# A nanobody against a nucleotidyl transferase domain

An isoleucine on one of the target's strands sits amid several side chains of the starting nanobody. The target is a nucleotidyl transferase domain-containing protein from the Bacteroidota/Chlorobiota group. All structures here are modeled, and every verdict on binding is a prediction drawn from them, not a measurement.

Target: MKAMIFAAGLGTRLRPYTNDKPKALVAVNGTPMLGLLLGLLERQGIDFVVINVHHYAEKIVDYVKNLRKNLKMEIHISDESDFLLDTGGGLLKAKKYFLEGEPFLVHNVDVISEINFQELLNEHQKNGNAVTLAVRNRKTSRYFLFDSSHRLCGWKNMKSNEIKIPCRPEGKMFSLAFSGIQIIDPLIFNYMDKQGKFSITNFYIDLAAKEKIGCYRHDDTFWMDLGTIEKLDEASKYLKSTDYE

Starting binder: DVQLVESGGGLVQAGGSLRLSCAASGFTLRASYMYWGRQAPGKGREWVSGINYDGDNTAYASSVKGRFTISRDNAKNTLYLQMNNLKPEDTALYYCVKVEEEFDPEEDIFTFTAYWGQGTQVTVSS

The two are predicted to dock like this:
């Protein structure tokens, strides 16, 4: 299975650690988060990875050059240095790597988990989804809304109270937080009419009226985001206590 | 029985104004999160404007902010959308939606139920 890593984020919530390097190179217990993720992907049998980059792109390229000596994987860089594309625009720019029709993994660089990617892929294929989003019950400001058939039917921003319901749900909708990990079928590229900068989240809200977007719940397994200094400290303590690599 | 009936649509020249109404029955409007949505021919549904169950917080899509105003009249149990400076791209079927939030103790999760009106057509001519 091929994978894409979203590593083009600015990392402003990780200042001062990101004053002179991209978020992807901020270390947890001495290992850059990109390095942790690439190791995990290799251990789970992923041998083809695309990494999008924007801020401090040359530092990521240099890091990958040094790291690939020790990895059994093909690594490609999608360079977004010329302008910011957001998640949807970044994925569309990398489209050429995913044209063979096979589902692929997309993983945010700033999350760590014990999700089994083969189980996630199996669930994606079993349910006939165009996209399968890893989700959990956690407090956050933004939720995806899934109906009784586990289909994405809406989205809610708890801060602004904005709610979008692009299709009629089957029964009640359940609010679940996105975990930054997903399986994507390349057929979704046929629906991407926008070019340049756009959010993958906004694209999925529009797509949900046309294709099945499913969920994969992983509430009972480890997951942590690395988006703030507080969360880096929590992750460091957890990884030391569990021998996570 | 929750019912939502929209009215006040019609044909209007660009730059004109319309006021939409959504008459609610089977619940008290004052205790409900409500929003206006719209759907243009061949397009997906678009959220336009929402109002909290207490009425103290309103929100607007960027495409209508400054031109549209959501409000309610609790005595008449009616939701309103004042639409000013209308543009041809505002042409759509406009509908109101009630969203009921509930905590599910078995799933330990918040759930949402949506109730939909049939809509009222707005056509803006150039």
């Amino acid at each position: 299975m091929k994978a894409m890593i979203f590593a083009a984020g600015l990392g402003t919530r990780l200042r001062p650690y990101t004053n002179d390097k991209p978020k992807a190179l901020v270390a947890v217990n001495g290992t850059p988060m990109l390095g942790l993720l690439l190791g995990l992907l290799e251990r789970q049998g992923i041998d083809f990875v695309v990494i999008n980059v924007h801020h401090y792109a040359e530092k990521i390229v240099d890091y990958v050059k040094n790291l690939r000596k020790n990895l059994k994987m093909e690594i490609h860089i999608s360079d977004e240095s010329d302008f910011l594309l957001d998640t949807g625009g970044g994925l569309l720019k990398a489209k050429k790597y995913f044209l063979e029709g096979e589902p692929f993994l997309v993983h945010n660089v700033d999350v760590i988990s014990e999700i089994n990617f083969q189980e996630l892929l199996n669930e994606h294929q079993k349910n006939g989804n165009a996209v399968t989003l890893a989700v959990r019950n956690r407090k956050t400001s933004r939720y995806f809304l899934f109906d009784s058939s586990h289909r994405l039917c809406g989205w809610k921003n708890m801060k602004s109270n904005e709610i979008k319901i692009p299709c009629r749900p089957e029964g009640k909708m359940f609010s679940l937080a996105f975990s930054g990990i997903q399986i994507i079928d390349p057929l979704i590229f046929n629906y991407m009419d926008k070019q340049g900068k756009f959010s993958i989240t906004n694209f999925y809200i529009d797509l949900a009226a046309k294709e099945k977007i499913g969920c994969y719940r992983h509430d009972d397994t480890f997951w942590m985001d690395l988006g703030t200094i507080e969360k880096l400290d929590e992750a460091s303590k957890y990884l030391k206590s569990t021998d996570y690599e | 029985d929750v019912q939502l009936v929209e009215s006040g649509g019609g044909l209007v020249q660009a730059g004109g104004s319309l006021r939409l109404s959504c008459a609610a029955s089977g619940f008290t409007l004052r205790a409900s999160y409500m929003y206006w949505g719209r759907q243009a021919p061949g397009k997906g549904r678009e959220w336009v404007s929402g109002i909290n169950y207490d009425g103290d917080n309103t929100a607007y899509a960027s495409s209508v902010k400054g031109r549209f105003t959501i409000s309610r009249d609790n005595a008449k149990n009616t939701l309103y959308l004042q639409m000013n400076n209308l543009k041809p791209e505002d042409t759509a079927l406009y509908y109101c939606v009630k969203v009921e939030e509930e905590f599910d103790p078995e799933e330990d999760i918040f759930t949402f139920t949506a109730y939909w009106g049939q809509g009222t057509q707005v056509t803006v001519s150039s």

Numbering is sequential along each chain, without an antibody scheme. The isoleucine is target I163. Each step makes swaps in the reference, the best design so far, and is compared with it.

## Around target I163

Step 1. Binder Y35, in CDR1, packs on target I163. Where does Y35N stand relative to the reference?

Prediction: Level with it, so the reference stays. N35 trades packing for a hydrogen bond to the I163 backbone. Binder Y33 gains hydrogen bonds, while binder E107 loses its salt bridge to target R217. These changes may cancel.

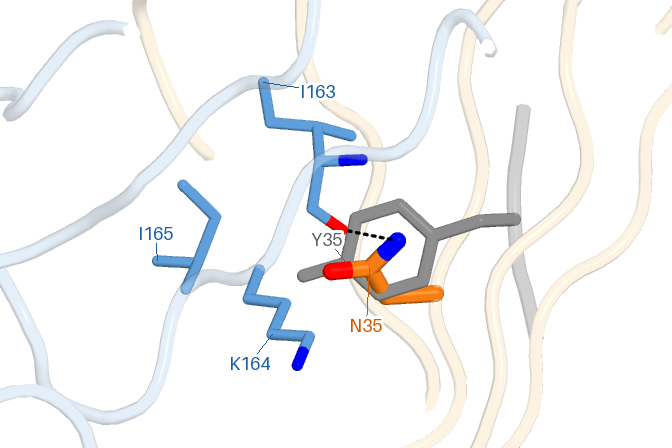
Y35N beside target I163, K164 and I165, with the old side chain gray, the new one orange and the target blue. These views use one predicted model apiece and draw its polar contacts as dashes; the text goes by what most predictions agree on, which may be fewer bonds.

Step 2. In CDR3, binder F112 lies against target L145, K156, M173 and S175, and pairs backbones with M173. Does F112Y give the target a stronger partner?

Prediction: No, an equivalent one, and it is not kept. Y112 retains those contacts, reaches I163 and hydrogen-bonds to K156. The hydroxyl seems tolerated without adding much.

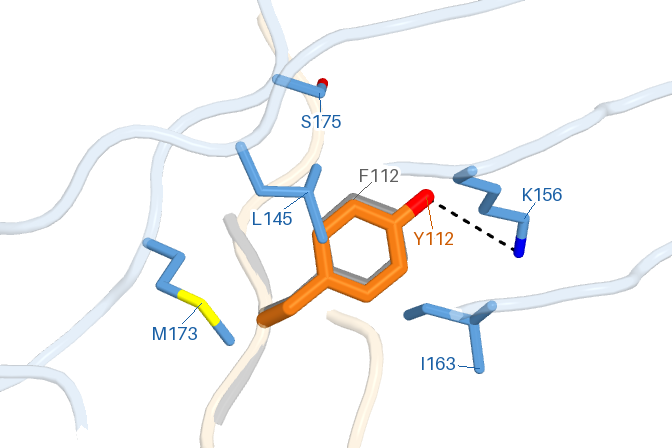
F112Y among target L145, K156, I163, M173 and S175.

Step 3. Binder N52, in CDR2, hydrogen-bonds to target N161; I109, in CDR3, rests on target N137, F174 and L176; F112 sits against L145 and M173. What would you expect from N52F/I109H/F112D?

Prediction: Expect far weaker binding. No reliable complex emerges. Placing aspartate against greasy side chains is a plausible cause, though no swap is isolated.

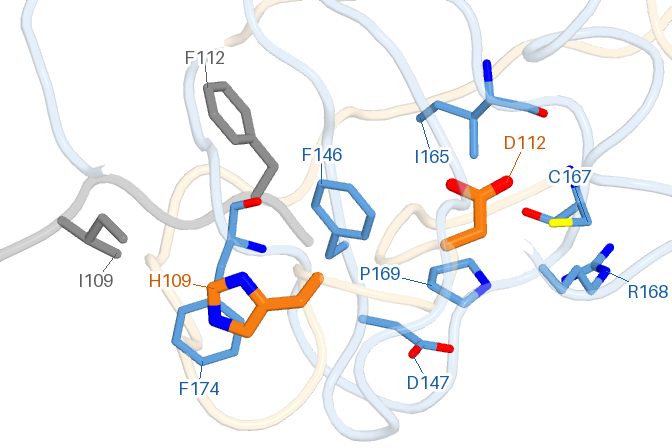
I109H/F112D laid onto the earlier design's pose, near target I165, C167, R168 and F174.

Step 4. Binder D108, in CDR3, has a backbone hydrogen bond to target N137, and N52 and F112 are as before. How would you characterize the outcome of N52S/D108Y/F112L?

Prediction: Improved binding, making this the new reference. S52 has no lasting contact, Y108 leans on target R138 and K139, and L112 nestles against L145, I163 and M173 with the backbone pairing intact. Binder Y33 and Y35 gain hydrogen bonds to the target backbone, while E102 and E107 lose salt bridges. Leucine may suit this hydrophobic patch, but the credit belongs to the set.

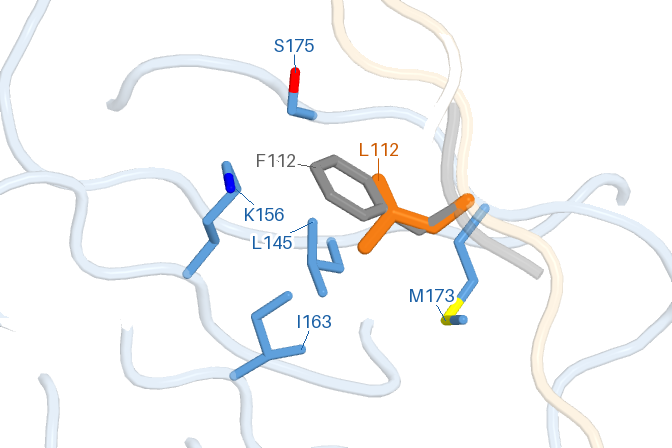
F112L among target L145, K156, I163, M173 and S175.

## Along CDR3

Step 5. Binder E101 forms a salt bridge with target K156, Y108 leans on R138 and K139, and A114 grazes I165 and M173. Would E101Q/Y108E/A114W bind any differently?

Prediction: Yes, far more weakly. The model finds no dependable pose. Losing the charge at 101 or crowding in tryptophan could each contribute.

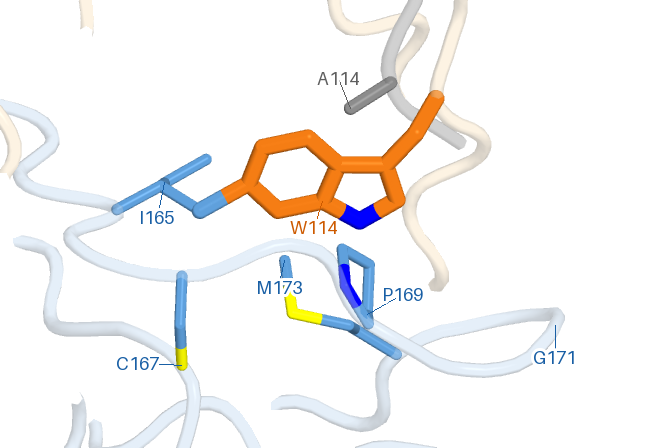
A114W near target I165, C167, P169 and M173.

Step 6. Binder L112 packs on target L145, I163 and M173 and pairs backbones with M173. How is binding affected by L112P?

Prediction: Very negatively. The complex cannot be placed with confidence. Proline lacks an amide hydrogen and restricts the backbone, so it probably disrupts that pairing.

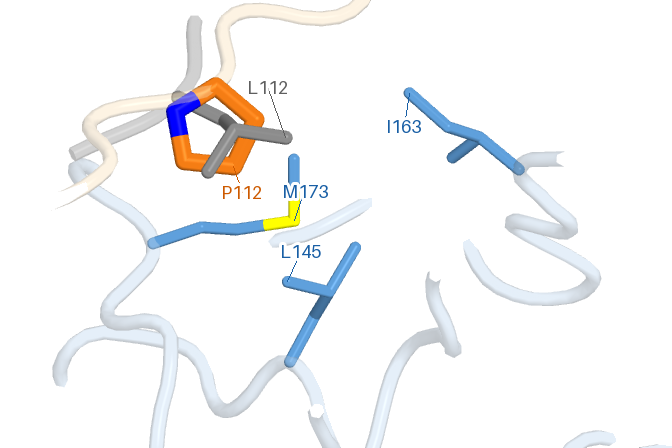
L112P beside target L145, I163 and M173.

Step 7. Binder I109 now rests on target N137 and F174. Where does I109Y stand relative to the reference?

Prediction: Far behind. Y109 keeps both contacts and hydrogen-bonds to target R217, but binder Y108 leaves R138 and K139, and F110 leaves target Y143. The ring may be too bulky, though the contacts alone do not explain the drop.

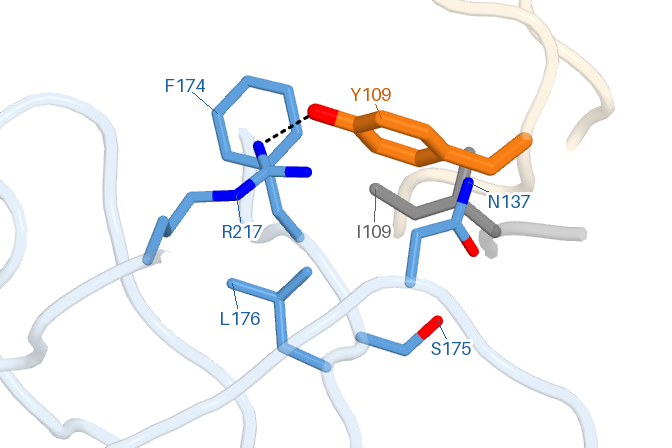
I109Y near target N137, F174 and R217.

Step 8. Starting again from I109 on target N137 and F174, does I109L make a stronger partner?

Prediction: Yes, a stronger one, and it becomes the reference. L109 touches the same residues, the E107 salt bridge to target R217 returns, and Y108 gains a backbone hydrogen bond to N137. Y108 and F110 lose the same packing as in step 7, so that loss alone is unlikely to explain tyrosine's result. Leucine's different branching may help the loop settle.

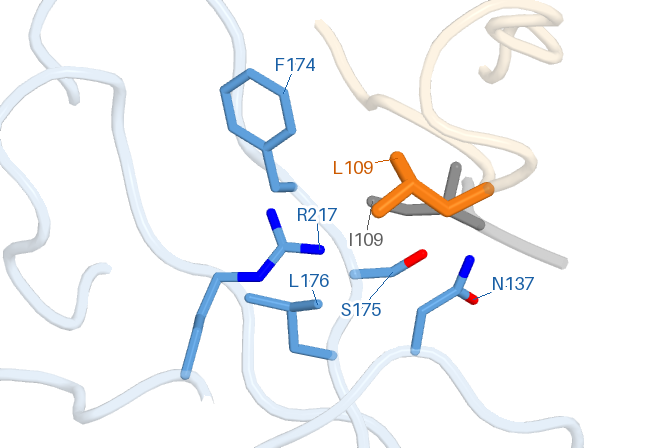
I109L near target N137, F174 and R217.

## The target strand from N161

Step 9. Binder Y33 covers target N161, E162 and I163, hydrogen-bonding to their strand's backbone. G50, in CDR2, grazes N161, and Y108 bonds to N137. What would you expect from Y33I/G50Q/Y108V?

Prediction: Expect much weaker binding. I33 touches only I163, V108 scarcely reaches N137, and binder N57 loses N161. Q50 bonds to the backbone of N161 and I163, which apparently does not compensate.

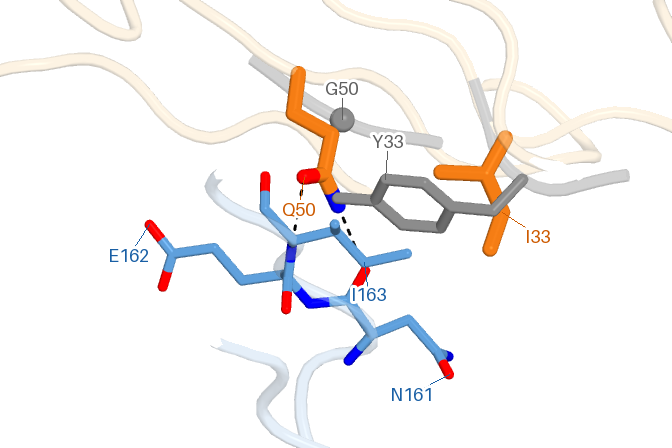
Y33I/G50Q along target N161, E162 and I163.

Step 10. Binder G50 skims target N161, V99 in CDR3 packs on I163 and I165, and L112 sits on L145, I163 and M173. How would you characterize G50L/V99F/L112Y?

Prediction: Severely impaired binding. L50 meets E162 and I163, F99 extends to L145 and M173, and Y112 touches those too, while N57 again loses N161. Tyrosine at 112 is tolerated in step 2, so the combined bulk may be the problem.

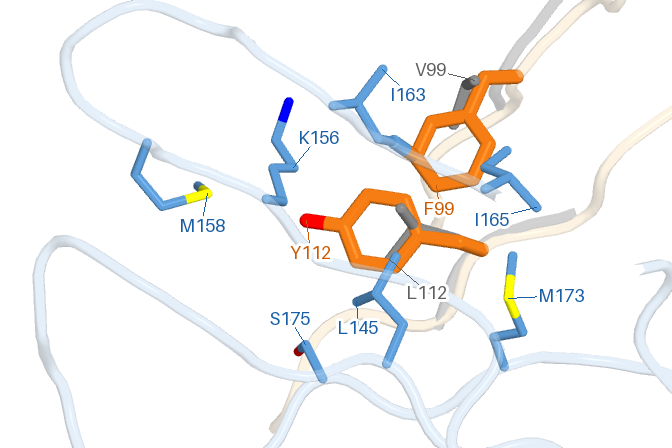
V99F/L112Y near target L145, K156, I163, I165 and M173.

## The charged contacts

Step 11. Binder E107, in CDR3, lies on target F174 and forms a salt bridge with R217. Would E107D bind any differently?

Prediction: Yes, far more weakly. D107 loses both contacts and makes a backbone hydrogen bond to N137; binder N57 also leaves N161. Aspartate probably lacks the reach. Steps 1 and 4 lose this bridge with no overall penalty, so it may not be the whole explanation.

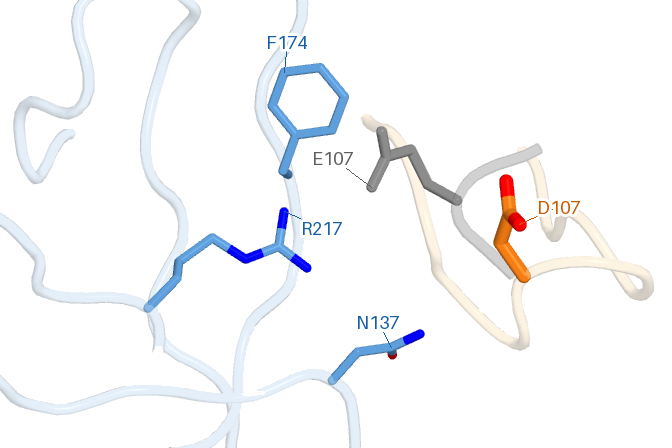
E107D near target N137, F174 and R217.

Step 12. Binder E101 pairs with target K156. How is binding affected by E101M?

Prediction: Very negatively. M101 packs on K156 and I163, but the pose shifts and binder Y33 loses its backbone bonds to N161 and I163. The charge pair may help hold the binder in position.

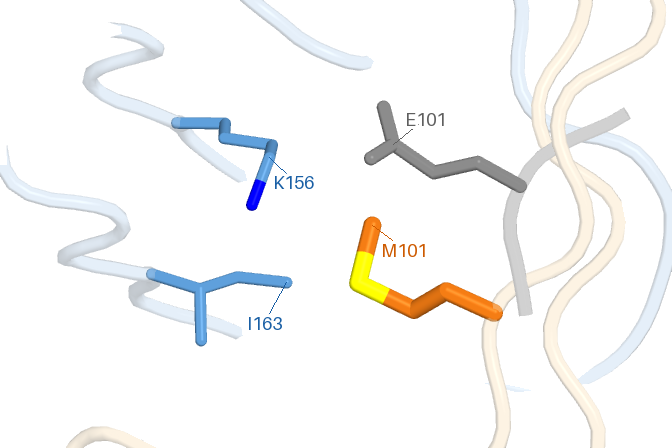
E101M beside target K156 and I163.

## Across the CDR loops

Step 13. Binder Y33 bonds to the backbone of target N161 and I163, Y35 to that of I165, and L112 packs on L145, I163 and M173. Where does Y33H/Y35R/L112F stand?

Prediction: Far behind the reference, with no trustworthy pose. The starting design accommodates F112, so suspicion falls on replacing the tyrosines, although neither swap is tested alone.

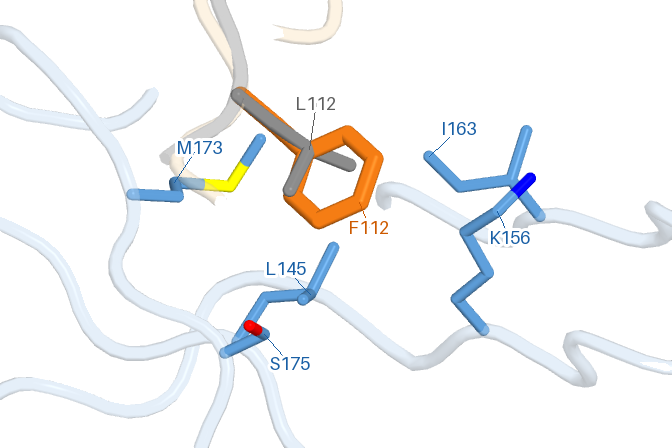
L112F among target L145, K156, I163, M173 and S175.

Step 14. Binder L109 rests on target N137 and F174, T111 on K172 and F174, and T113 brushes K172. Does L109R/T111R/T113S make a stronger partner?

Prediction: No, a weaker one. R109 keeps its packing but sits near target R217, and the E107 salt bridge disappears. R111 retains only F174, and S113 still brushes K172. Added positive charge probably suits this basic surface poorly.

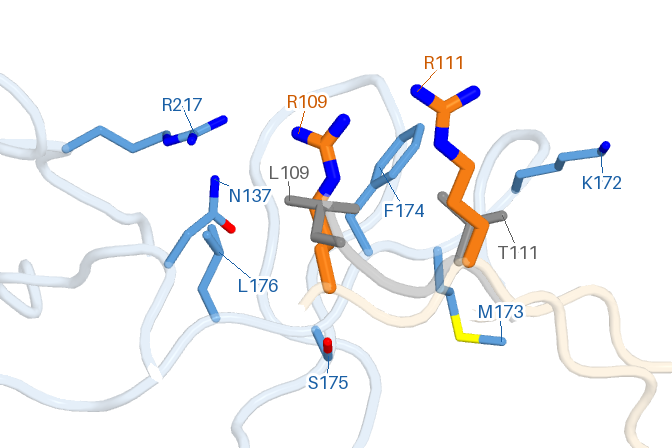
L109R/T111R near target N137, K172, F174 and R217.

Step 15. Binder N57, in CDR2, packs on target N161 with a backbone hydrogen bond, Y108 bonds to N137, and L112 touches L145, I163 and M173. What would you expect from N57Y/Y108H/L112F?

Prediction: Expect much weaker binding. Y57 keeps only the packing, H108 preserves its bond, and F112 trades I163 for K156. Binder E101 loses its salt bridge and Y33 its bond to I163, so the damage may be distributed.

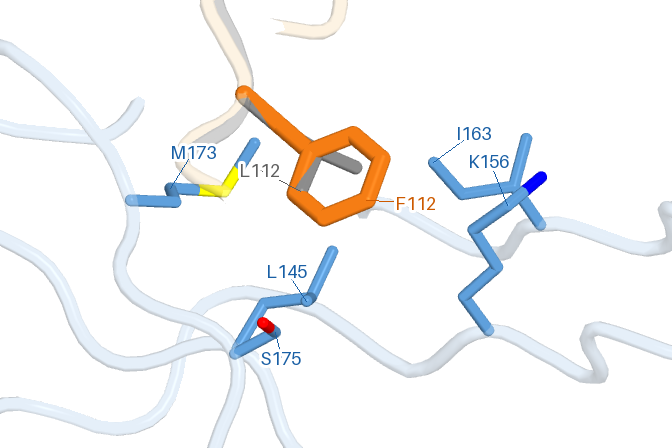
L112F surrounded by target L145, K156, I163, M173 and S175.

Step 16. Binder Y33 spans target N161 to I163, while G50 and I51, in CDR2, only skim N161. How would you characterize Y33L/G50R/I51P?

Prediction: Severely impaired binding. L33 touches only I163, R50 bonds to the backbone of S160 and N161, and P51 makes no stable contact. Binder Y35 and framework W47 also lose contacts. Arginine's bulk or proline's rigidity may unsettle this face.

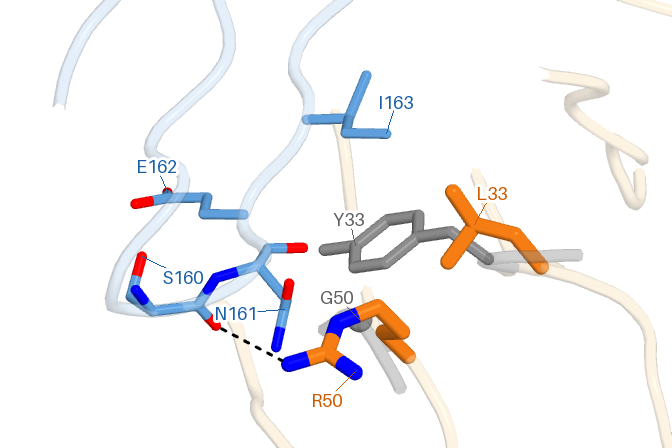
Y33L/G50R along target S160, N161, E162 and I163.

## What this target wants

The best design comes from step 8. It carries N52S/D108Y/I109L/F112L and is predicted to bind far better than the start, with a confidently modeled interface.

Final binder: DVQLVESGGGLVQAGGSLRLSCAASGFTLRASYMYWGRQAPGKGREWVSGISYDGDNTAYASSVKGRFTISRDNAKNTLYLQMNNLKPEDTALYYCVKVEEEFDPEEYLFTLTAYWGQGTQVTVSS

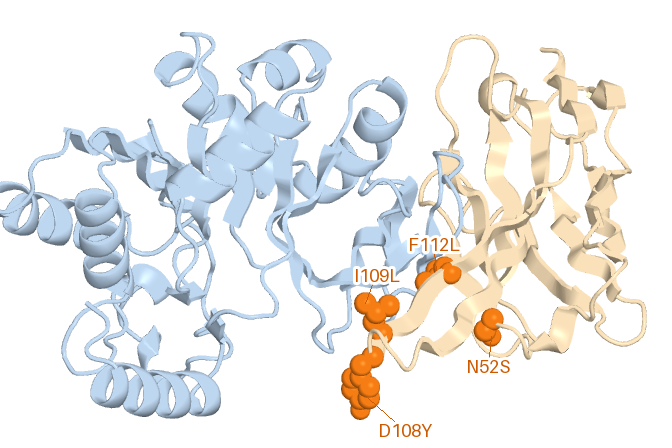
The final complex, with the target pale blue, the binder pale orange and the changed side chains as orange spheres.

The predictions favor a binder that both covers the hydrophobic patch of target L145, I163, I165 and M173 and hydrogen-bonds to the surrounding backbone. Binder Y33, Y35, R45 and W47 supply bonds along N161 to P166, while F110 and L112 pair with S175 and M173. V99 and W116 add packing on I165.

They favor leucine at binder 109 against F174, a hydrophobic side chain at 112, and glutamates at 101 and 107 to reach K156 and R217. They disfavor proline at 112, tyrosine at 109, and aspartate at 107. More tentatively, since these swaps come only in combinations, they argue against replacing Y33, enlarging G50 or V99, and placing arginines near target K172 and R217.